# Recognition of an organic solvent tolerance-like domain by a nanobody

An isoleucine at the end of a strand offers a hydrophobic foothold in a site otherwise rich in charged and polar side chains. It belongs to the target, a bacterial organic solvent tolerance-like N-terminal domain-containing protein.

Target sequence: MISWKLMFYKLLFLILFPLSAFAQEYEITSENIEINTDLNTISYENKVFFSSENIKFSADELKLNQNNDSFTAIGTPIKITFFDGSEFIEGEAEIIQIDSEKLVLSKNVSVIKSGNKINSEKMVVKLKKNDKS

The binder is a nanobody of 119 residues.

Starting sequence: QVQLVESGGGLVQPGGSLRLSCAASGSISSLPIMGWYRQAPGEQRESVASMNRGGSTVYADSVKGRFTISRDNAKNTVALQMNSLKPEDTAVYYCHALGLVGAALFQYWGQGTQVTVSS

Numbering runs sequentially along each chain and follows no antibody scheme. The isoleucine is target Ile74, which the starting nanobody meets with its CDR1 and CDR3 loops, while CDR2 and the framework reach target Asp60, Thr76, Glu94, Lys107 and Asn108. All structures and effects on binding here are computed predictions, not measurements.

## 1. Asn52 to Ser

The Asn52 to Ser mutant is expected to bind more weakly than the starting design. In CDR2, Asn52 lies against target Asp60 and Thr76 and hydrogen-bonds to both. With serine, the nanobody cannot be placed reliably on the target. The shorter side chain probably cannot bridge the same partners.

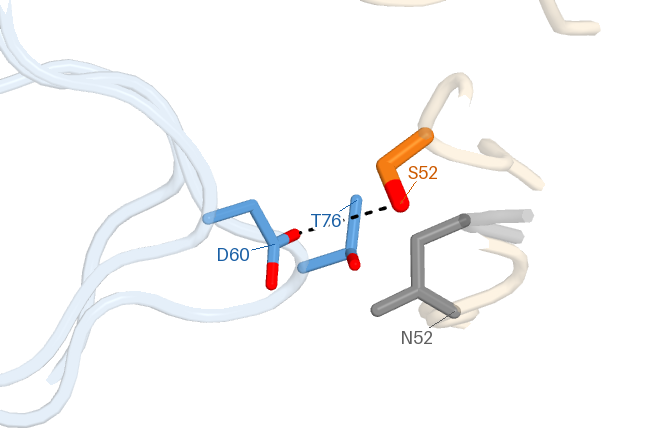
Asn52 to Ser beside target Asp60 and Thr76, with the old side chain gray, the new one orange and target residues blue. Only one of the repeated predictions is pictured each time, with dashes for its possible hydrogen bonds; the text counts only contacts that most of the models share.

## 2. Asn52 to Leu

Changing Asn52 to Leu seems to hurt predicted binding relative to the starting design, and the arrangement of the complex becomes uncertain. Leucine is close to asparagine in size, but its side chain cannot hydrogen-bond to target Asp60 or Thr76. Together with the serine result, this suggests that both reach and polarity matter.

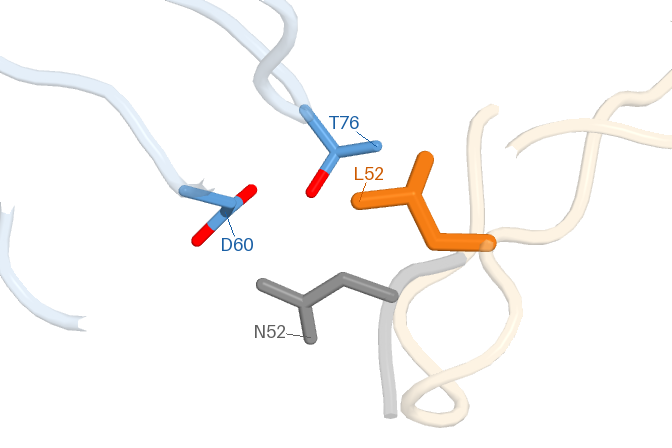
Asn52 to Leu beside target Asp60 and Thr76.

## 3. Leu100 to Val

Leu100 to Val is predicted to weaken binding. In the starting CDR3, Leu100 rests on target Glu61, Lys63, Thr72 and Ile74, and its backbone hydrogen-bonds to Lys63. No dependable complex emerges with valine, which is shorter, branches nearer the backbone and may fail to cover this patch.

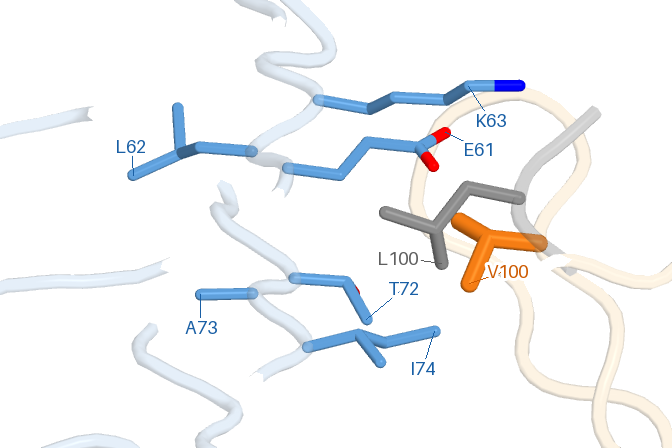
Leu100 to Val with target Glu61, Lys63, Thr72 and Ile74.

## 4. Pro32 to Ser

With Pro32 changed to Ser, the modelled interaction suffers, and the starting design stays ahead. Pro32 in CDR1 touches target Glu61 and Ile74, whereas the mutant has no well-defined placement. Serine offers less nonpolar surface and frees the backbone, and either difference could contribute.

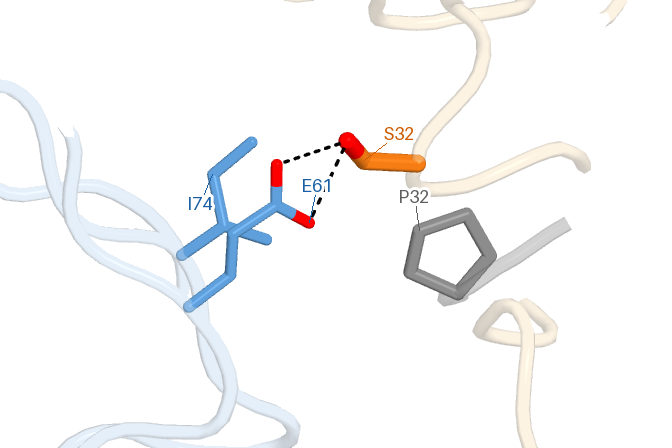
Pro32 to Ser with target Glu61 and Ile74.

## 5. Leu100 to Phe

The Leu100 to Phe mutation greatly boosts predicted affinity. Phenylalanine keeps the packing against target Lys63, Thr72 and Ile74, though the Glu61 contact and backbone hydrogen bond disappear. Binder Ala103 now reaches target Thr41, and binder Leu105 reaches target Thr72 and Ile74. Farther away, binder Ser47 and Val58 stop packing against target Lys107 and Asn108, respectively.

The broad ring plausibly covers the strands better than leucine or valine and helps seat the rest of CDR3. This mutant becomes the best design so far, and Phe100 is carried forward.

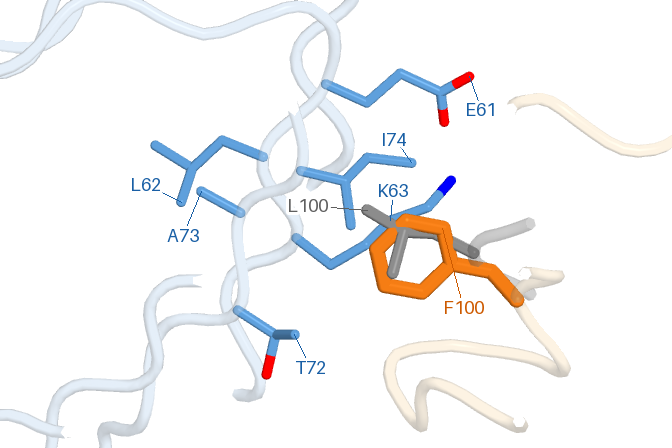
Leu100 to Phe with target Glu61, Lys63, Thr72 and Ile74.

## 6. Ser50 to His

Ser50 to His makes computed binding far weaker than that of the Phe100 design. Ser50 in CDR2 hydrogen-bonds to target Glu94 and Lys107, a role suited to a small hydroxyl that both donates and accepts. Histidine leaves the docking unresolved, perhaps because its ring crowds these partners.

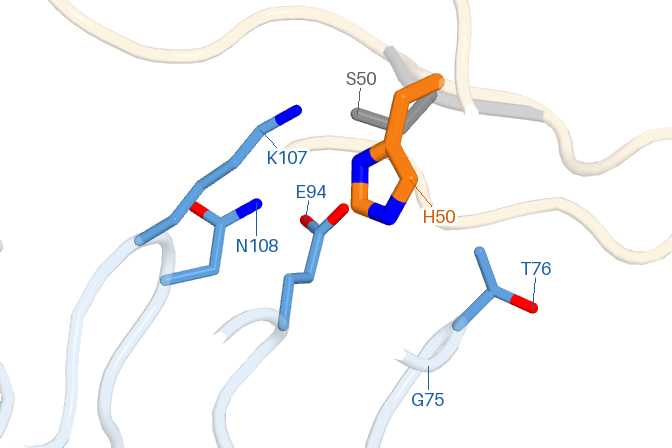
Ser50 to His, laid onto the earlier design's pose, with target Glu94, Lys107 and Asn108.

## 7. Leu98 to Pro

The Leu98 to Pro mutant is expected to bind far more weakly than the best design so far. Leu98 in CDR3 makes a hydrophobic contact with target Ile95, and the mutant yields no trustworthy complex. Proline has less reach and no backbone amide hydrogen, so it may disturb both packing and loop shape.

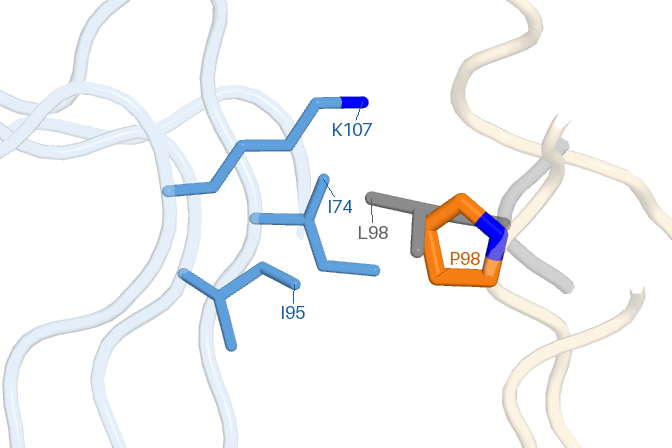
Leu98 to Pro with target Ile74, Ile95 and Lys107.

## 8. Phe100 to Val and Gly102 to Leu

Changing Phe100 to Val and Gly102 to Leu seems to hurt predicted binding badly. Beforehand, the ring covers target Lys63, Thr72 and Ile74, while the glycine grazes target Leu39 and Lys63. Afterwards the nanobody's position is uncertain. Valine has already fared poorly alone, which makes it a suspect, but the effects of these CDR3 mutations are not separated.

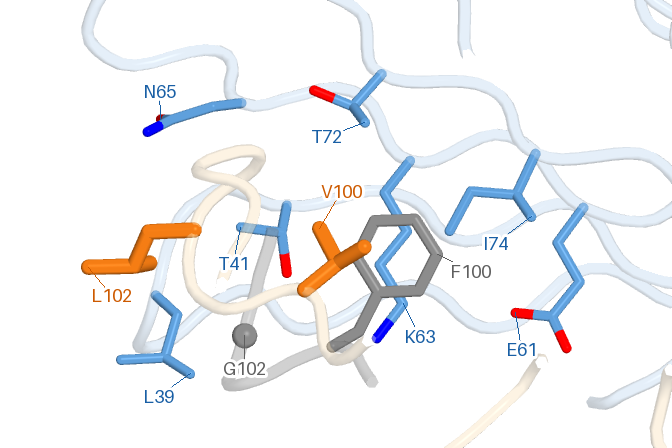
Phe100 to Val and Gly102 to Leu with target Leu39, Lys63, Thr72 and Ile74.

## 9. Ile33 to Pro and Gly102 to Tyr

Ile33 to Pro with Gly102 to Tyr sharply weakens modelled binding, and no reliable arrangement results. Ile33 in CDR1 ordinarily lies along target Ile74, Gly75 and Thr76, while binder Gly102 only brushes the target. Proline could distort CDR1, or tyrosine could overfill the glycine's space; either or both may be responsible.

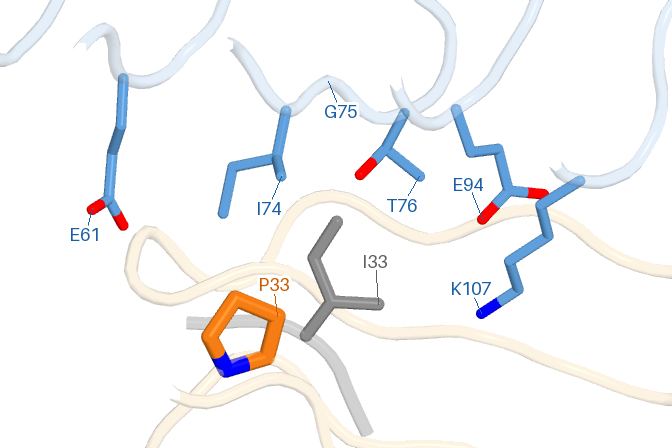
Ile33 to Pro with target Ile74, Gly75 and Thr76.

## 10. Arg53 to Leu

With Arg53 changed to Leu, the predicted interaction suffers. Arg53 in CDR2 forms a salt bridge with target Glu61, whereas leucine finds no lasting partner. The hydrogen bond from binder His96 to target Lys107 also goes. Removing a positive charge beside the glutamate is a likely cost.

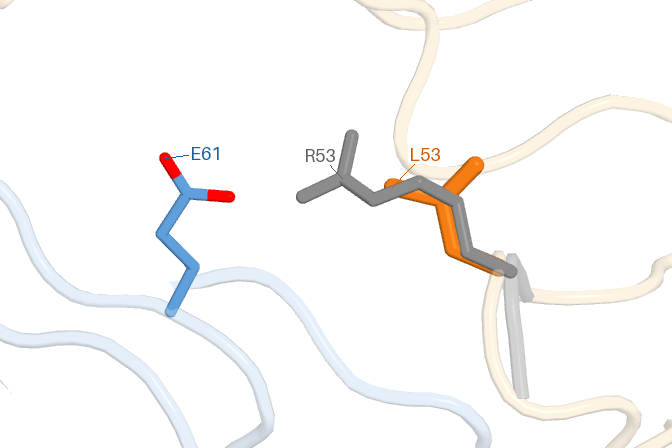
Arg53 to Leu with target Glu61.

## 11. Asn52 to Leu alongside Phe100

The Asn52 to Leu mutation, now made in the Phe100 design, severely compromises predicted affinity. Asparagine still hydrogen-bonds to target Asp60 and Thr76 in this background, and leucine again leaves the complex ill-defined. The aromatic packing in CDR3 apparently cannot substitute for these polar contacts.

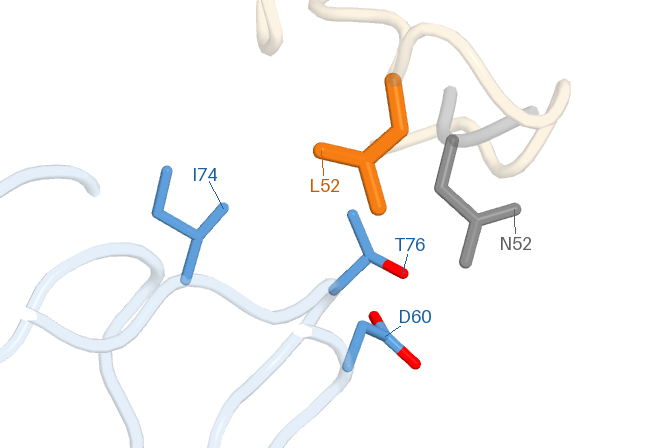
Asn52 to Leu with target Asp60, Ile74 and Thr76.

## 12. Ser56 to Ala and Leu105 to Phe

Ser56 to Ala with Leu105 to Phe makes computed binding much weaker. Ser56 in CDR2 only skims target Thr76, but Leu105 in CDR3 nestles against target Thr72, Ile74 and Ile95. The mutant cannot be positioned with confidence. A ring may be too bulky here, although the lost serine hydroxyl could also matter.

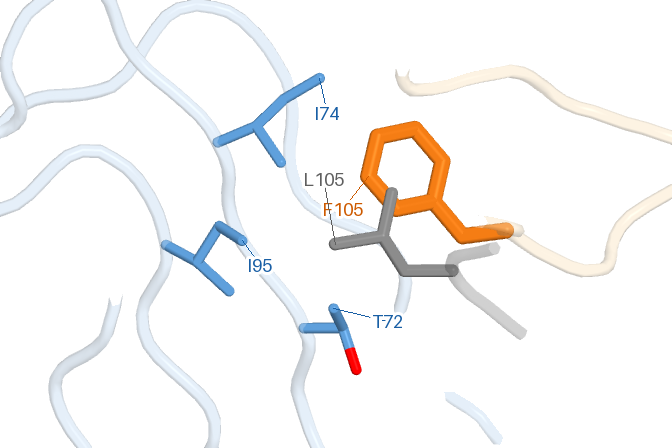
Leu105 to Phe, laid onto the earlier design's pose, with target Thr72, Ile74 and Ile95.

## 13. Leu105 to Val

The Leu105 to Val mutant is predicted to show far weaker binding than the best design so far. Valine retains target Ile74 and Ile95 but misses Thr72. Elsewhere, binder Tyr37 leaves target Lys107, and binder Ser47 and Ser50 lose their respective hydrogen bonds to target Asn108 and Glu94. A new salt bridge from binder Arg53 to target Glu45 does not compensate. The shorter side chain may let the whole nanobody shift.

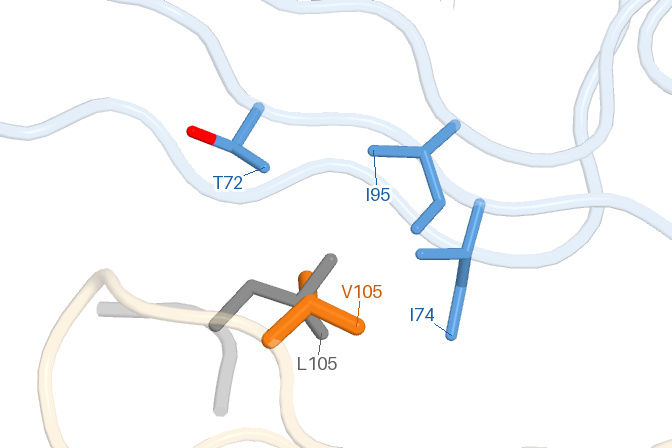
Leu105 to Val with target Thr72, Ile74 and Ile95.

## 14. Pro32 to Arg

Changing Pro32 to Arg seems to help predicted binding. Arginine preserves the packing against target Glu61 and Ile74 and forms a salt bridge with Glu61, as binder Arg53 loses its own. Unlike serine, it supplies both a long aliphatic stem and a positive tip, which may outweigh repulsion from nearby target Lys63.

Binder Tyr37 and Val58 gain packing against target Glu121 and Asn108, respectively. Binder Ser47 replaces His96 in hydrogen-bonding to target Lys107, and binder Ile33 leaves target Gly75. Arg32 joins Phe100 in the best design so far.

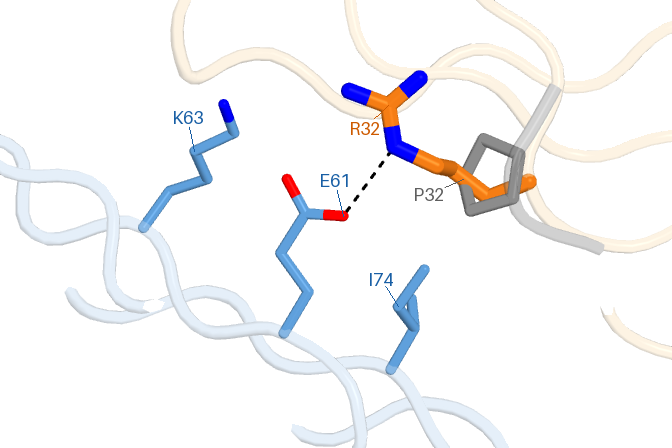
Pro32 to Arg with target Glu61, Lys63 and Ile74.

## 15. Val58 to Thr

Val58 to Thr is predicted to weaken binding. Val58 in CDR2 touches target Thr76, Pro77, Glu94 and Asn108. Threonine keeps only Glu94 and Asn108, although binder His96 regains its hydrogen bond to target Lys107. Because the side chains have similar shapes, the result suggests a preference for methyl over hydroxyl against this target loop.

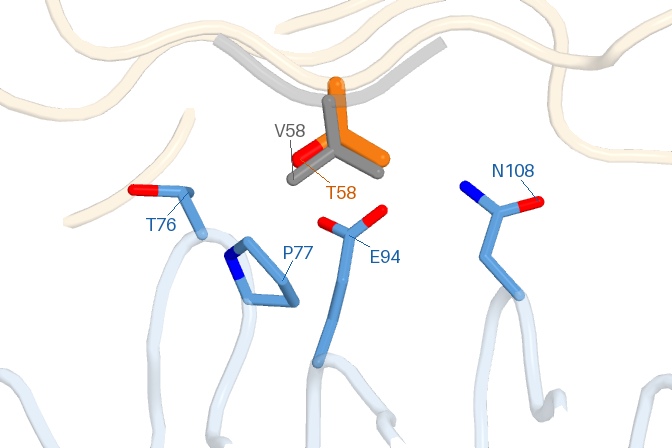
Val58 to Thr with target Thr76, Pro77, Glu94 and Asn108.

## 16. Gly99 to Thr and Phe106 to Tyr

With Gly99 changed to Thr and Phe106 to Tyr, the modelled interaction benefits. Neither CDR3 position makes persistent contact with the target, before or after. Binder Ala103 gains packing against target Asn65, while binder Arg32 loses packing against target Glu61 but keeps the salt bridge. These contacts do not readily explain the gain, which might reflect loop conformation and cannot be assigned to either mutation. Both are carried forward.

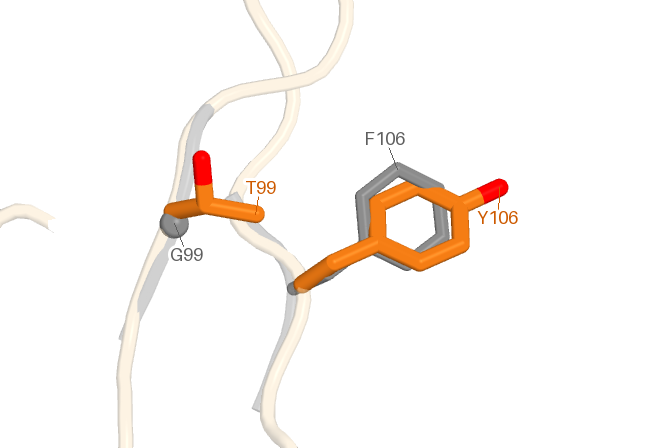
Gly99 to Thr and Phe106 to Tyr, with no target residue close enough to be drawn.

## 17. Leu98 to Asn

The Leu98 to Asn mutation compromises predicted affinity. Leucine now lies against target Ile95 and Lys107, whereas asparagine merely grazes target Ile74. Binder Tyr37 loses its packing and hydrogen bond with target Glu121, and binder His96 replaces Ser47 in bonding to target Lys107. A polar amide is probably a poor match for the isoleucine and the lysine's hydrocarbon stem.

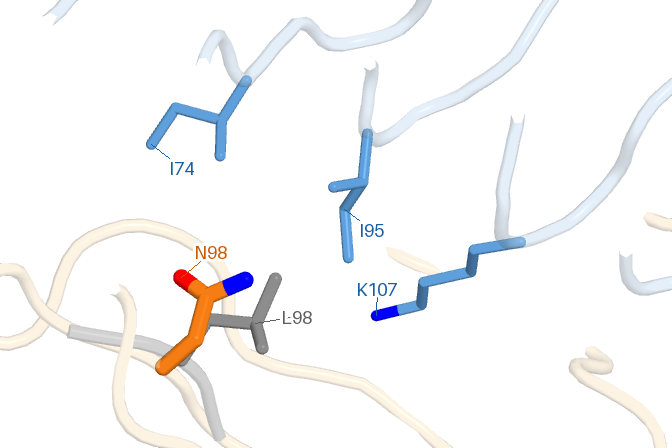
Leu98 to Asn with target Ile74, Ile95 and Lys107.

## 18. Phe100 to Leu and Ala103 to Ser

Phe100 to Leu with Ala103 to Ser makes computed binding far weaker. Leucine touches target Glu61, Lys63, Thr72 and Ile74, just as the ring does in this background. Serine keeps alanine's contact with target Asn65 but loses Thr41, and binder Leu98 gains target Ile74. The result agrees with the earlier preference for phenylalanine, though serine may share responsibility.

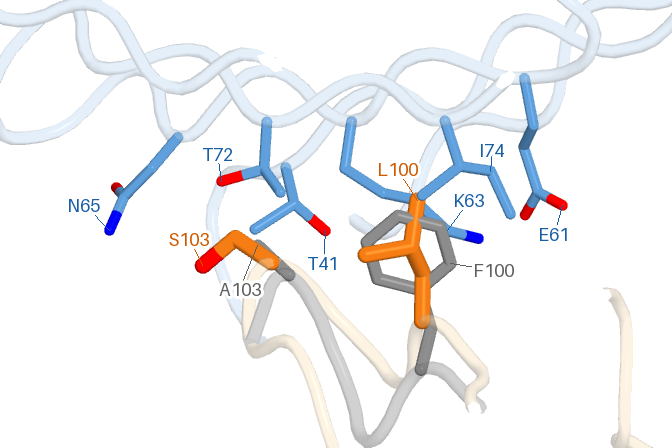
Phe100 to Leu and Ala103 to Ser with target Thr41, Glu61, Lys63, Asn65, Thr72 and Ile74.

## What the target asks of a binder

The best design overall is mutant 16, which combines Pro32 to Arg, Gly99 to Thr, Leu100 to Phe and Phe106 to Tyr. Its interface is modelled with confidence, and its predicted binding is far better than that of the starting design.

Final sequence: QVQLVESGGGLVQPGGSLRLSCAASGSISSLRIMGWYRQAPGEQRESVASMNRGGSTVYADSVKGRFTISRDNAKNTVALQMNSLKPEDTAVYYCHALTFVGAALYQYWGQGTQVTVSS

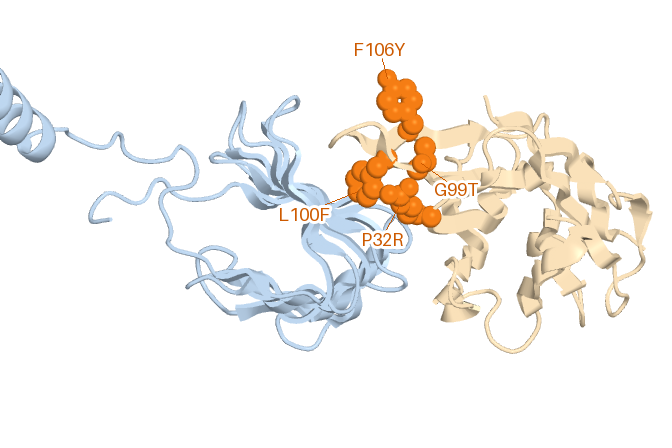
The final complex, with the target pale blue, the binder pale orange and side chains that differ from the start as orange spheres.

The predictions favor nonpolar cover over target Thr72, Ile74 and Ile95, supplied by phenylalanine at binder position 100 and leucines at 98 and 105. Binder Ile33 and Val58 extend this cover onto the target loop around Thr76. Near target Glu61, the predictions favor arginine at binder position 32, and in the Pro32 background they prefer arginine to leucine at 53.

Among polar contacts, they favor binder Asn52 against target Asp60 and Thr76, and the small binder Ser50 against target Glu94 and Lys107. The framework also takes part, though untested by mutation: Tyr37 and Ser47 engage the patch formed by target Lys107, Asn108 and Glu121, and binder Asp61 pairs with target Lys117 and Asn119. Binder Thr99 and Tyr106 are supported only as a pair.

In the binder, the predictions argue against shrinking 100 or 105, placing serine at 32, making 58 or 98 polar, putting proline at 98, enlarging 50 to histidine, or giving up the amide at 52.